Scientist: The target is the bacterial mRNA interferase RelE/StbE: MDMYEVTLSKAAKKSIENLPMVDRKKLNRLIDSLKTTGPMQPSFRNFSKLGKDTYHCHLSYSWVACWRNENGTLTIEVYYVGSREKAPY

The starting nanobody, numbered sequentially along its chain, is: EVQLVESGGGLVQPGGSLRLSCAASGFTISDYLMGWFRQAPGQEREFVALIAADGRYTDYSDSARGRFTISRDNAKNTVYLQMNSLKPEDTGVYFCAANNGLRAYRPDGYDYWGQGTQVTVSS

The predicted pose of the binder on its target:
Amino acid sequence: MDMYEVTLSKAAKKSIENLPMVDRKKLNRLIDSLKTTGPMQPSFRNFSKLGKDTYHCHLSYSWVACWRNENGTLTIEVYYVGSREKAPY
Amino acid sequence: EVQLVESGGGLVQPGGSLRLSCAASGFTISDYLMGWFRQAPGQEREFVALIAADGRYTDYSDSARGRFTISRDNAKNTVYLQMNSLKPEDTGVYFCAANNGLRAYRPDGYDYWGQGTQVTVSS
């Protein structure tokens, strides 16, 4: 059923500890969707392809998630989960 | 071979408008997040605006929000900055730059830079 392997960076894993429960549930839903359908997630709030291999969406007004998928691979890394104001993009 | 060339700068009175263009050659901007930065004399380059590769996300510095609009035309390999309600503090050299989607608010996150175009807002 899963087409992609999704991992989280060390920084993203640590940031999840500070994530409100509502946003954490949305993140889990996003990760499940990434596993089954890949890096394109237009149904998630404010989804955008940022660069060649990088993508983001908003979990809520204040919180965002960023991920990358190197072309030709079935792996996705969630490299940022955190505030919109400090997003690495 | 890779180039970003800004144009459209000039001298304008306070309250006026300018439209900056940034033409890319040697690569396609369709895979890049694009940004505008500006630099006043004696200052470091400061973030002005960014636009995601697919054009669906934009963001602005506090000073630019509500007055400036970034846009892109991937078919023409060009990025624009429409600047309205210009103020003397907007004076500086404006640079277009290309980023791979990481550290887009910081100058050190950008791979390619133009030479800049001068914007002077003076009464």
């Amino acid at each position: 059923m899963d087409m992609y392997e999704v991992t989280l960076s060390k920084a993203a894993k640590k940031s999840i500890e500070n994530l409100p429960m509502v946003d954490r549930k949305k993140l889990n839903r996003l990760i499940d969707s990434l596993k089954t359908t890949g890096p394109m997630q237009p149904s998630f709030r404010n989804f955008s392809k940022l660069g060649k291999d990088t993508y983001h969406c908003h979990l809520s007004y204040s919180w965002v998630a960023c991920w990358r998928n190197e072309n030709g691979t079935l792996t996705i890394e969630v490299y940022y989960v955190g505030s919109r104001e400090k997003a690495p993009y | 071979e890779v180039q970003l060339v800004e144009s459209g700068g000039g001298l304008v009175q306070p309250g006026g408008s300018l439209r900056l263009s940034c033409a890319a050659s040697g690569f396609t901007i369709s895979d890049y997040l694009m940004g505008w930065f500006r630099q006043a004399p004696g200052q470091e380059r400061e973030f002005v605006a960014l636009i995601a590769a697919d054009g669906r996300y934009t963001d602005y510095s506090d000073s630019a929000r509500g007055r400036f609009t970034i846009s892109r035309d991937n078919a023409k390999n060009t990025v624009y900055l429409q600047m309205n309600s210009l103020k003397p503090e907007d004076t500086g050299v404006y640079f277009c730059a290309a980023n791979n989607g990481l550290r887009a608010y910081r100058p050190d996150g950008y791979d390619y830079w133009g030479q800049g175009t001068q914007v002077t807002v003076s009464s």

All structures and binding outcomes here are computed predictions, not measurements.

What does Y57W in the binder's CDR2 do?

Colleague: It is predicted to bind worse, so the starting design remains the running best. Tyr57 rests against the target's His56 and Tyr89. The mutant cannot be placed reliably, leaving the cause unclear.

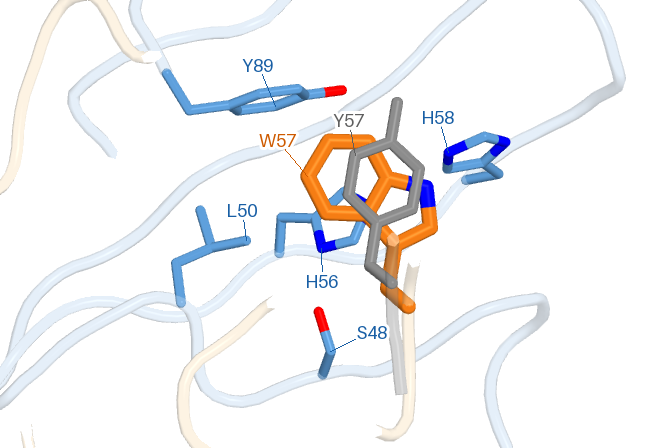
Y57W near target His56, His58 and Tyr89, with the old side chain gray, the new one orange and target residues blue. Here and below, any dashes link polar atoms that lie close in one sampled model; the discussion ignores those that don't recur across predictions.

Scientist: And D31E/Y105R/D111K?

Colleague: Predicted binding is stronger, making this the running best. In CDR1, Glu31 keeps the salt bridge to target Lys49 and the contacts with Lys52. In CDR3, Arg105 trades tyrosine's packing against target Tyr89 for a hydrogen bond to its backbone, while position 111 makes no lasting contact either way. No single swap can take the credit.

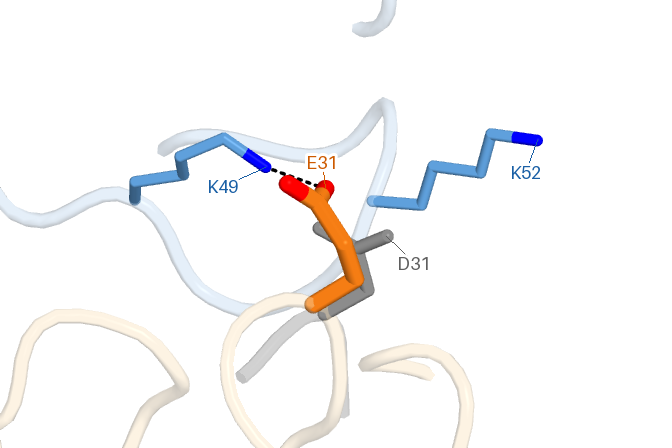
D31E beside target Lys49 and Lys52.

Scientist: What about N100D/A104G in CDR3?

Colleague: That mutant is predicted to bind worse. Position 100 loses its backbone hydrogen bond with target Thr54, and Gly104 exchanges packing on target Tyr89 for backbone bonds with Pro88 and Tyr89. The binder's Glu31 also loses its salt bridge.

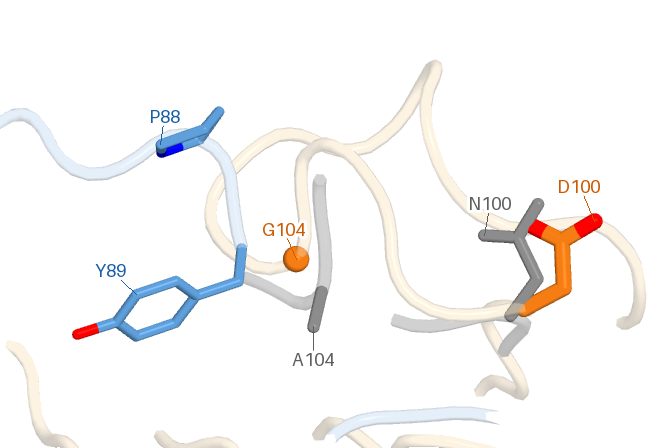
N100D/A104G with target Pro88 and Tyr89.

Scientist: How does A53L in CDR2 fare?

Colleague: Predicted binding is far weaker. Ala53 pairs its backbone with target Lys49 and Leu50 and nestles against Gly51. Leucine yields no dependable pose, probably because such a close backbone approach leaves little room.

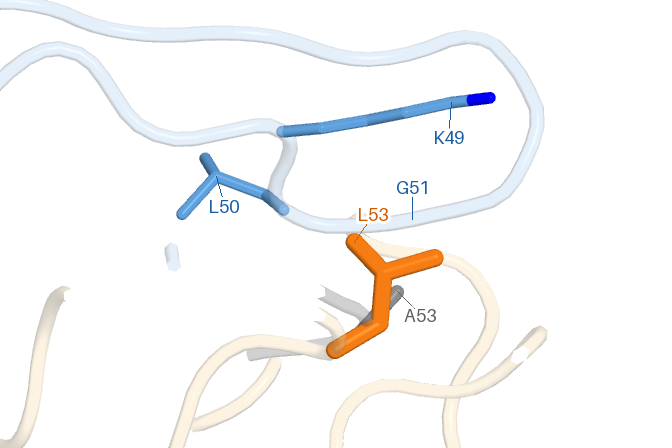
A53L beside target Lys49, Leu50 and Gly51.

Scientist: And N100D alone?

Colleague: Predicted binding is essentially unchanged, and the running best stands. The bond with target Thr54 goes, and Asp100 only grazes that area. This suggests the earlier pair's setback involves Gly104, alone or in combination.

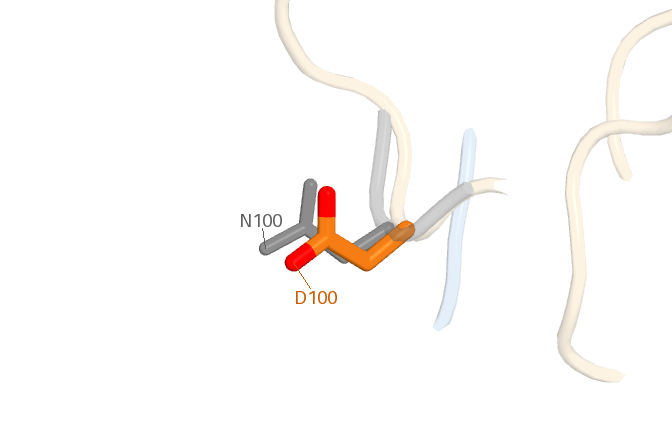
N100D, with no target residue close enough to draw.

Scientist: What happens with Y57W/D59T in CDR2?

Colleague: It is predicted to bind better and becomes the running best. Trp57 keeps target His56 and Tyr89 while its larger ring also reaches Asn46 and His58. Binder Leu33 gains packing and a backbone bond with target Leu50. Neither residue at 59 makes steady contact, yet tryptophan helps here and not with Asp59, so its benefit seems to depend on that neighbor.

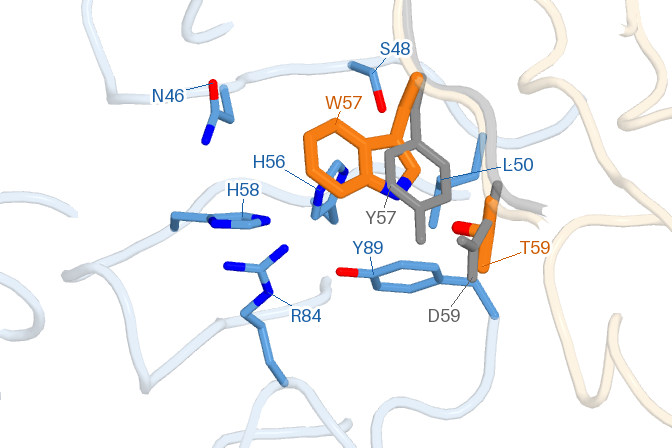
Y57W/D59T with target Asn46, His56, His58 and Tyr89.

Scientist: Suppose W57Y restores the tyrosine, keeping Thr59?

Colleague: Predicted binding weakens. The contacts with target Asn46 and His58 disappear, which supports a real contribution from the broader ring. Trp57 stays.

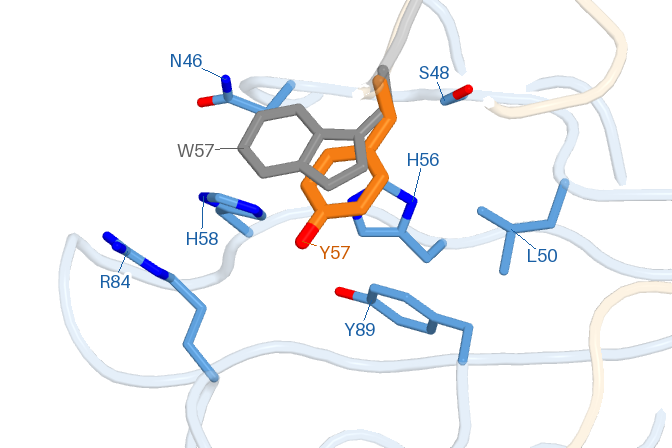
W57Y with target Asn46, His56, His58 and Tyr89.

Scientist: What of D54Q/L102Q?

Colleague: It is predicted to bind far worse. In the running best, Asp54 of CDR2 lies against target Ser48 and Lys49 and hydrogen-bonds to the latter's backbone, while Leu102 of CDR3 leans on target Tyr79. The mutant has no trustworthy pose, and either swap could be responsible.

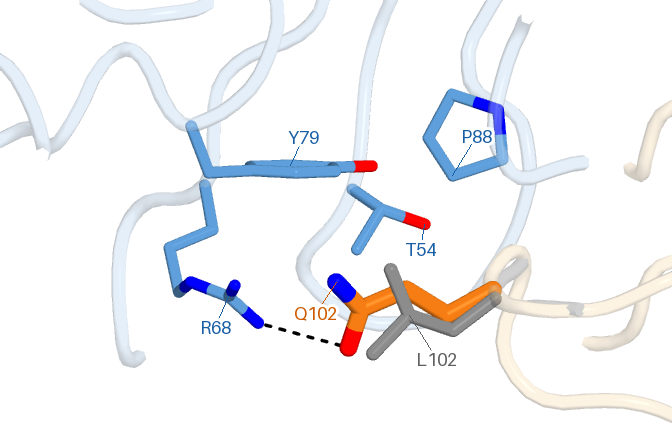
L102Q near target Thr54, Arg68, Tyr79 and Pro88.

Scientist: And E31D/R105I?

Colleague: Predicted binding is much weaker. The shorter Asp31 loses the salt bridge to target Lys49. Ile105, whose side chain cannot donate a hydrogen bond, only brushes target Tyr89. Binder Leu33 also lets go of target Leu50.

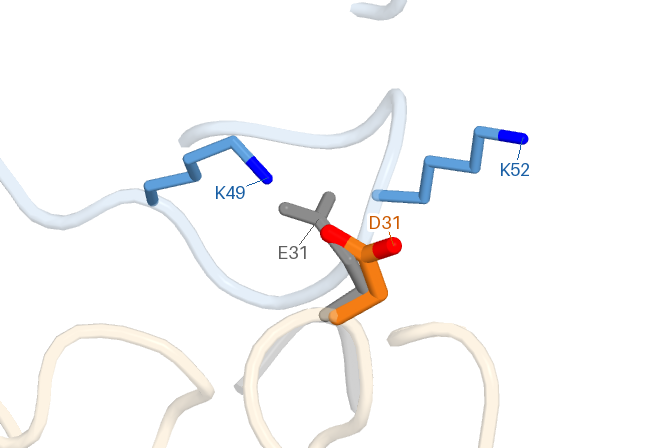
E31D beside target Lys49 and Lys52.

Scientist: How about Y32S/L33G/A52V, across CDR1 and CDR2?

Colleague: This mutant is predicted to bind far worse. Gly33 keeps the backbone bond with target Leu50 but has no side chain to pack there. Val52 touches that leucine as alanine does, and position 32 remains marginal. Lost hydrophobic contact is a plausible cause, though it isn't isolated.

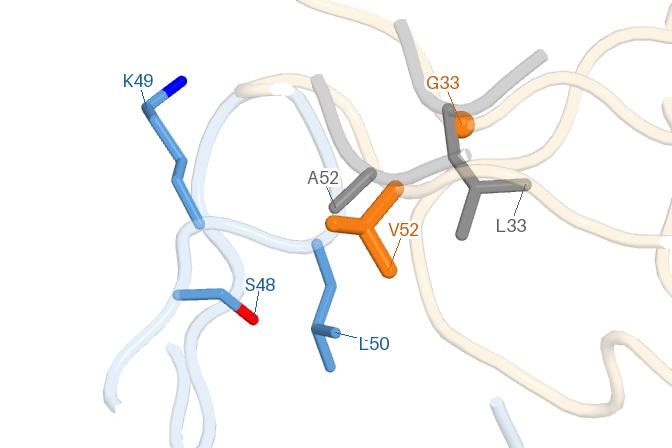
L33G/A52V with target Ser48, Lys49 and Leu50.

Scientist: What does D54G/R56E/L102I give?

Colleague: Much weaker predicted binding. In CDR2, Gly54 retains only the backbone pairing with target Lys49, and Glu56 loses arginine's faint touch on target Phe47 and Ser48. Ile102 adds target Thr54 and Arg68 to its Tyr79 contact, apparently without compensating.

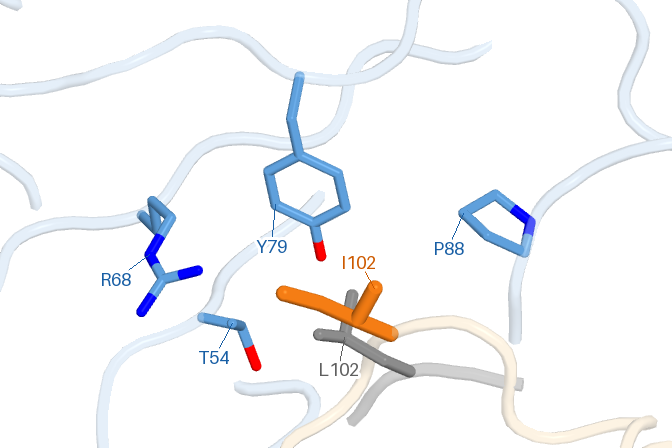
L102I near target Thr54, Arg68 and Tyr79.

Scientist: And E31D/W57Y/L102I/R105K?

Colleague: It is predicted to bind worse. Each swap keeps its chemical class, yet Asp31 loses target Lys49, Tyr57 loses target Asn46 and His58, and Lys105 loses the hydrogen bond to target Tyr89. Ile102 does gain target Thr54. Reach and shape seem to matter beyond class.

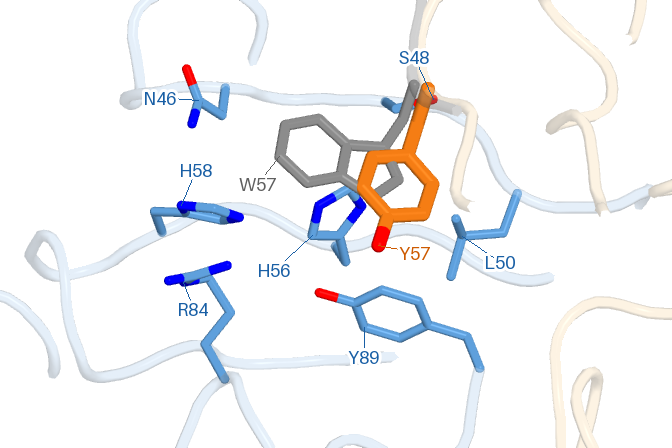
W57Y among target Asn46, His56, His58 and Tyr89.

Scientist: What about N100D/L102V/R103N/A104G, all in CDR3?

Colleague: Predicted binding is stronger, and all four swaps join the running best. Asp100 loses target Thr54, Val102 keeps target Tyr79, and Asn103 packs against target Pro88 in place of a backbone bond. Gly104 keeps its backbone bond to that proline but gives up packing on target Tyr89, which the binder's own Leu50, Thr59 and Arg105 now contact. Smaller side chains may let the loop settle differently, and N100D/A104G, unfavorable earlier, is acceptable in this setting.

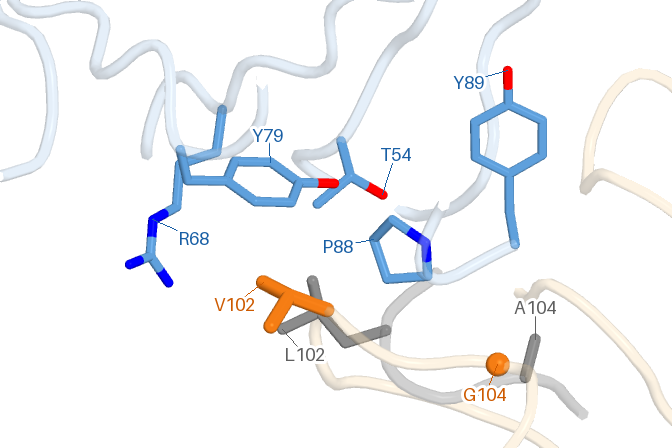
L102V/A104G with target Tyr79, Pro88 and Tyr89.

Scientist: How does L33M/T59I/G101I/V102L do?

Colleague: It is predicted to bind much worse. Met33 still touches target Leu50 but loses the backbone bond, while Ile59 keeps target Tyr89. Ile101 loses glycine's slight touch on target Thr54, and Leu102 leaves target Tyr79. Since leucine makes that contact in earlier designs, the added bulk at 101 may be shifting CDR3.

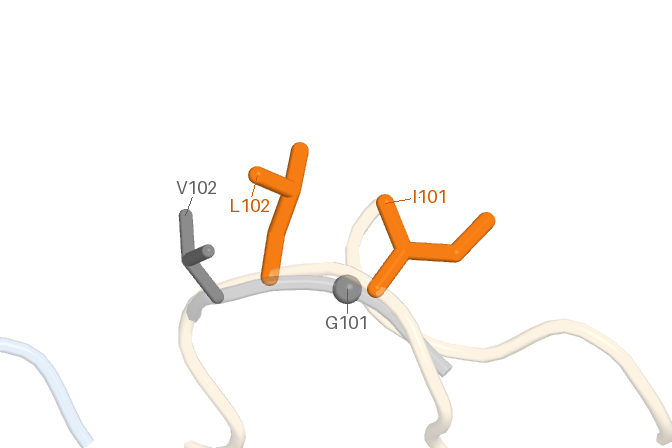
G101I/V102L, with the old binder laid onto the new pose and no target residue close enough to draw.

Scientist: And D54L/T59N/N103D/R105L?

Colleague: Predicted binding is far weaker. Leu54 loses aspartate's hold on target Ser48 and Lys49, and neighboring binder Ala53 loses target Lys49 and Gly51. Leu105 shifts from target Tyr89 to Pro88. Asp103 stays on that proline, and Asn59 adds a bond to target Tyr89's backbone. The loosened CDR2 is a likely contributor.

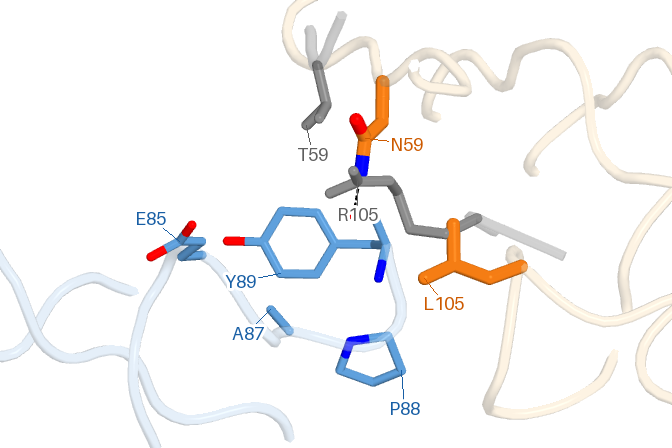
T59N/R105L near target Ala87, Pro88 and Tyr89.

Scientist: What happens with E31T/W57Y/R105P?

Colleague: The mutant is predicted to bind far worse. No reliable pose emerges, so I can only infer why. The swaps remove the charge facing target Lys49, shrink the ring reaching target Asn46 and His58, and put a rigid proline where arginine meets target Tyr89.

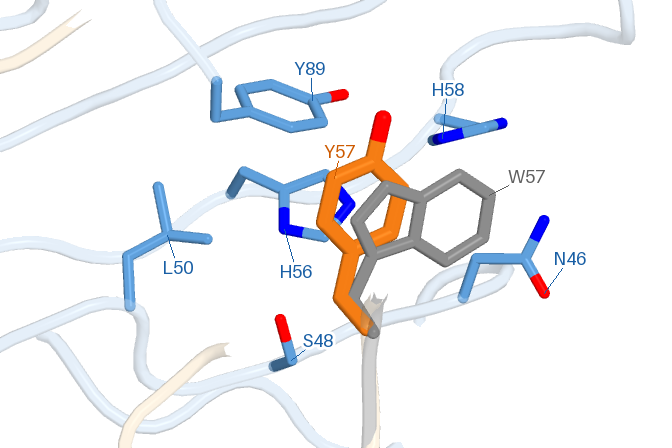
W57Y, laid onto the earlier design's pose, near target Asn46, His56, His58 and Tyr89.

Scientist: And N99S in CDR3?

Colleague: It is predicted to bind better and becomes the running best. Neither asparagine nor serine holds the target, so direct contacts don't explain it. Binder Asp100 gains a backbone hydrogen bond with target Thr54, hinting at a loop adjustment, while binder Glu31 loses its salt bridge.

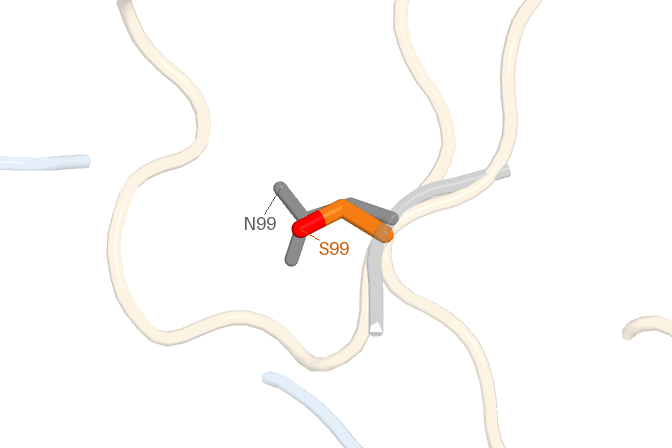
N99S, with no target residue close enough to draw.

Scientist: What about A53N/T59I?

Colleague: Predicted binding is much weaker, with no credible pose. Asparagine may crowd the snug site by target Gly51, as proposed for leucine. Isoleucine also lacks the hydroxyl of Thr59, which now hydrogen-bonds to target Tyr89's backbone, so both could contribute.

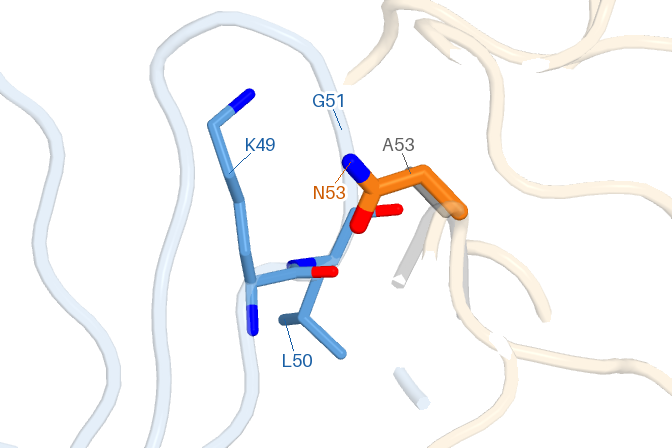
A53N, laid onto the earlier design's pose, beside target Lys49, Leu50 and Gly51.

Scientist: How does L33I fare?

Colleague: It is predicted to bind far worse. Ile33 still packs against target Leu50, but their backbone bond is gone, as is binder Asp100's bond with target Thr54. Leucine's particular shape may be what permits packing and backbone pairing together, since the glycine and methionine mutants also keep only one.

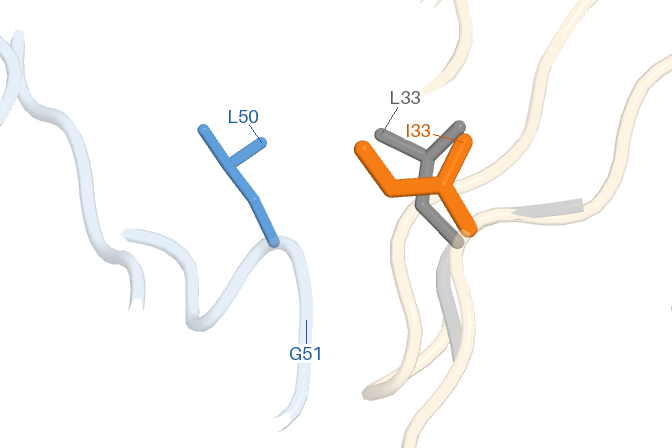
L33I beside target Leu50 and Gly51.

Scientist: Which design is best overall?

Colleague: The one carrying D31E/Y57W/D59T/N99S/N100D/L102V/R103N/A104G/Y105R/D111K, which is predicted to bind far better than the start and has a confidently modelled interface: EVQLVESGGGLVQPGGSLRLSCAASGFTISEYLMGWFRQAPGQEREFVALIAADGRWTTYSDSARGRFTISRDNAKNTVYLQMNSLKPEDTGVYFCAASDGVNGRRPDGYKYWGQGTQVTVSS

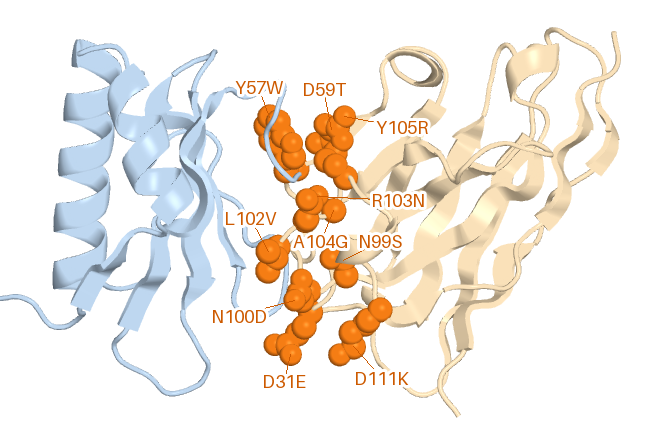
The whole final complex, with the target pale blue, the binder pale orange and side chains that differ from the start as orange spheres.

Scientist: So what does this target want from a binder?

Colleague: The predictions favor backbone pairing along the target's Lys49 to Lys52 loop, supplied by the binder's Glu31, Leu33, Ala53 and Asp54. That appears to call for leucine at 33, a tiny side chain at 53 and a short polar one at 54. The salt bridge from 31 seems dispensable.

They also favor a broad aromatic, Trp57 partnered by Thr59, across target Asn46, His56, His58 and Tyr89. In CDR3, they prefer Ser99 and a compact stretch from Gly101 to Gly104, with hydrophobic Val102 on target Tyr79, followed by Arg105 packing on and hydrogen-bonding to target Tyr89.

They disfavor enlarging binder Ala53 or replacing Leu33, even with isoleucine. Replacing Asp54 or Arg105 also looks best avoided, though that evidence comes only from combined swaps.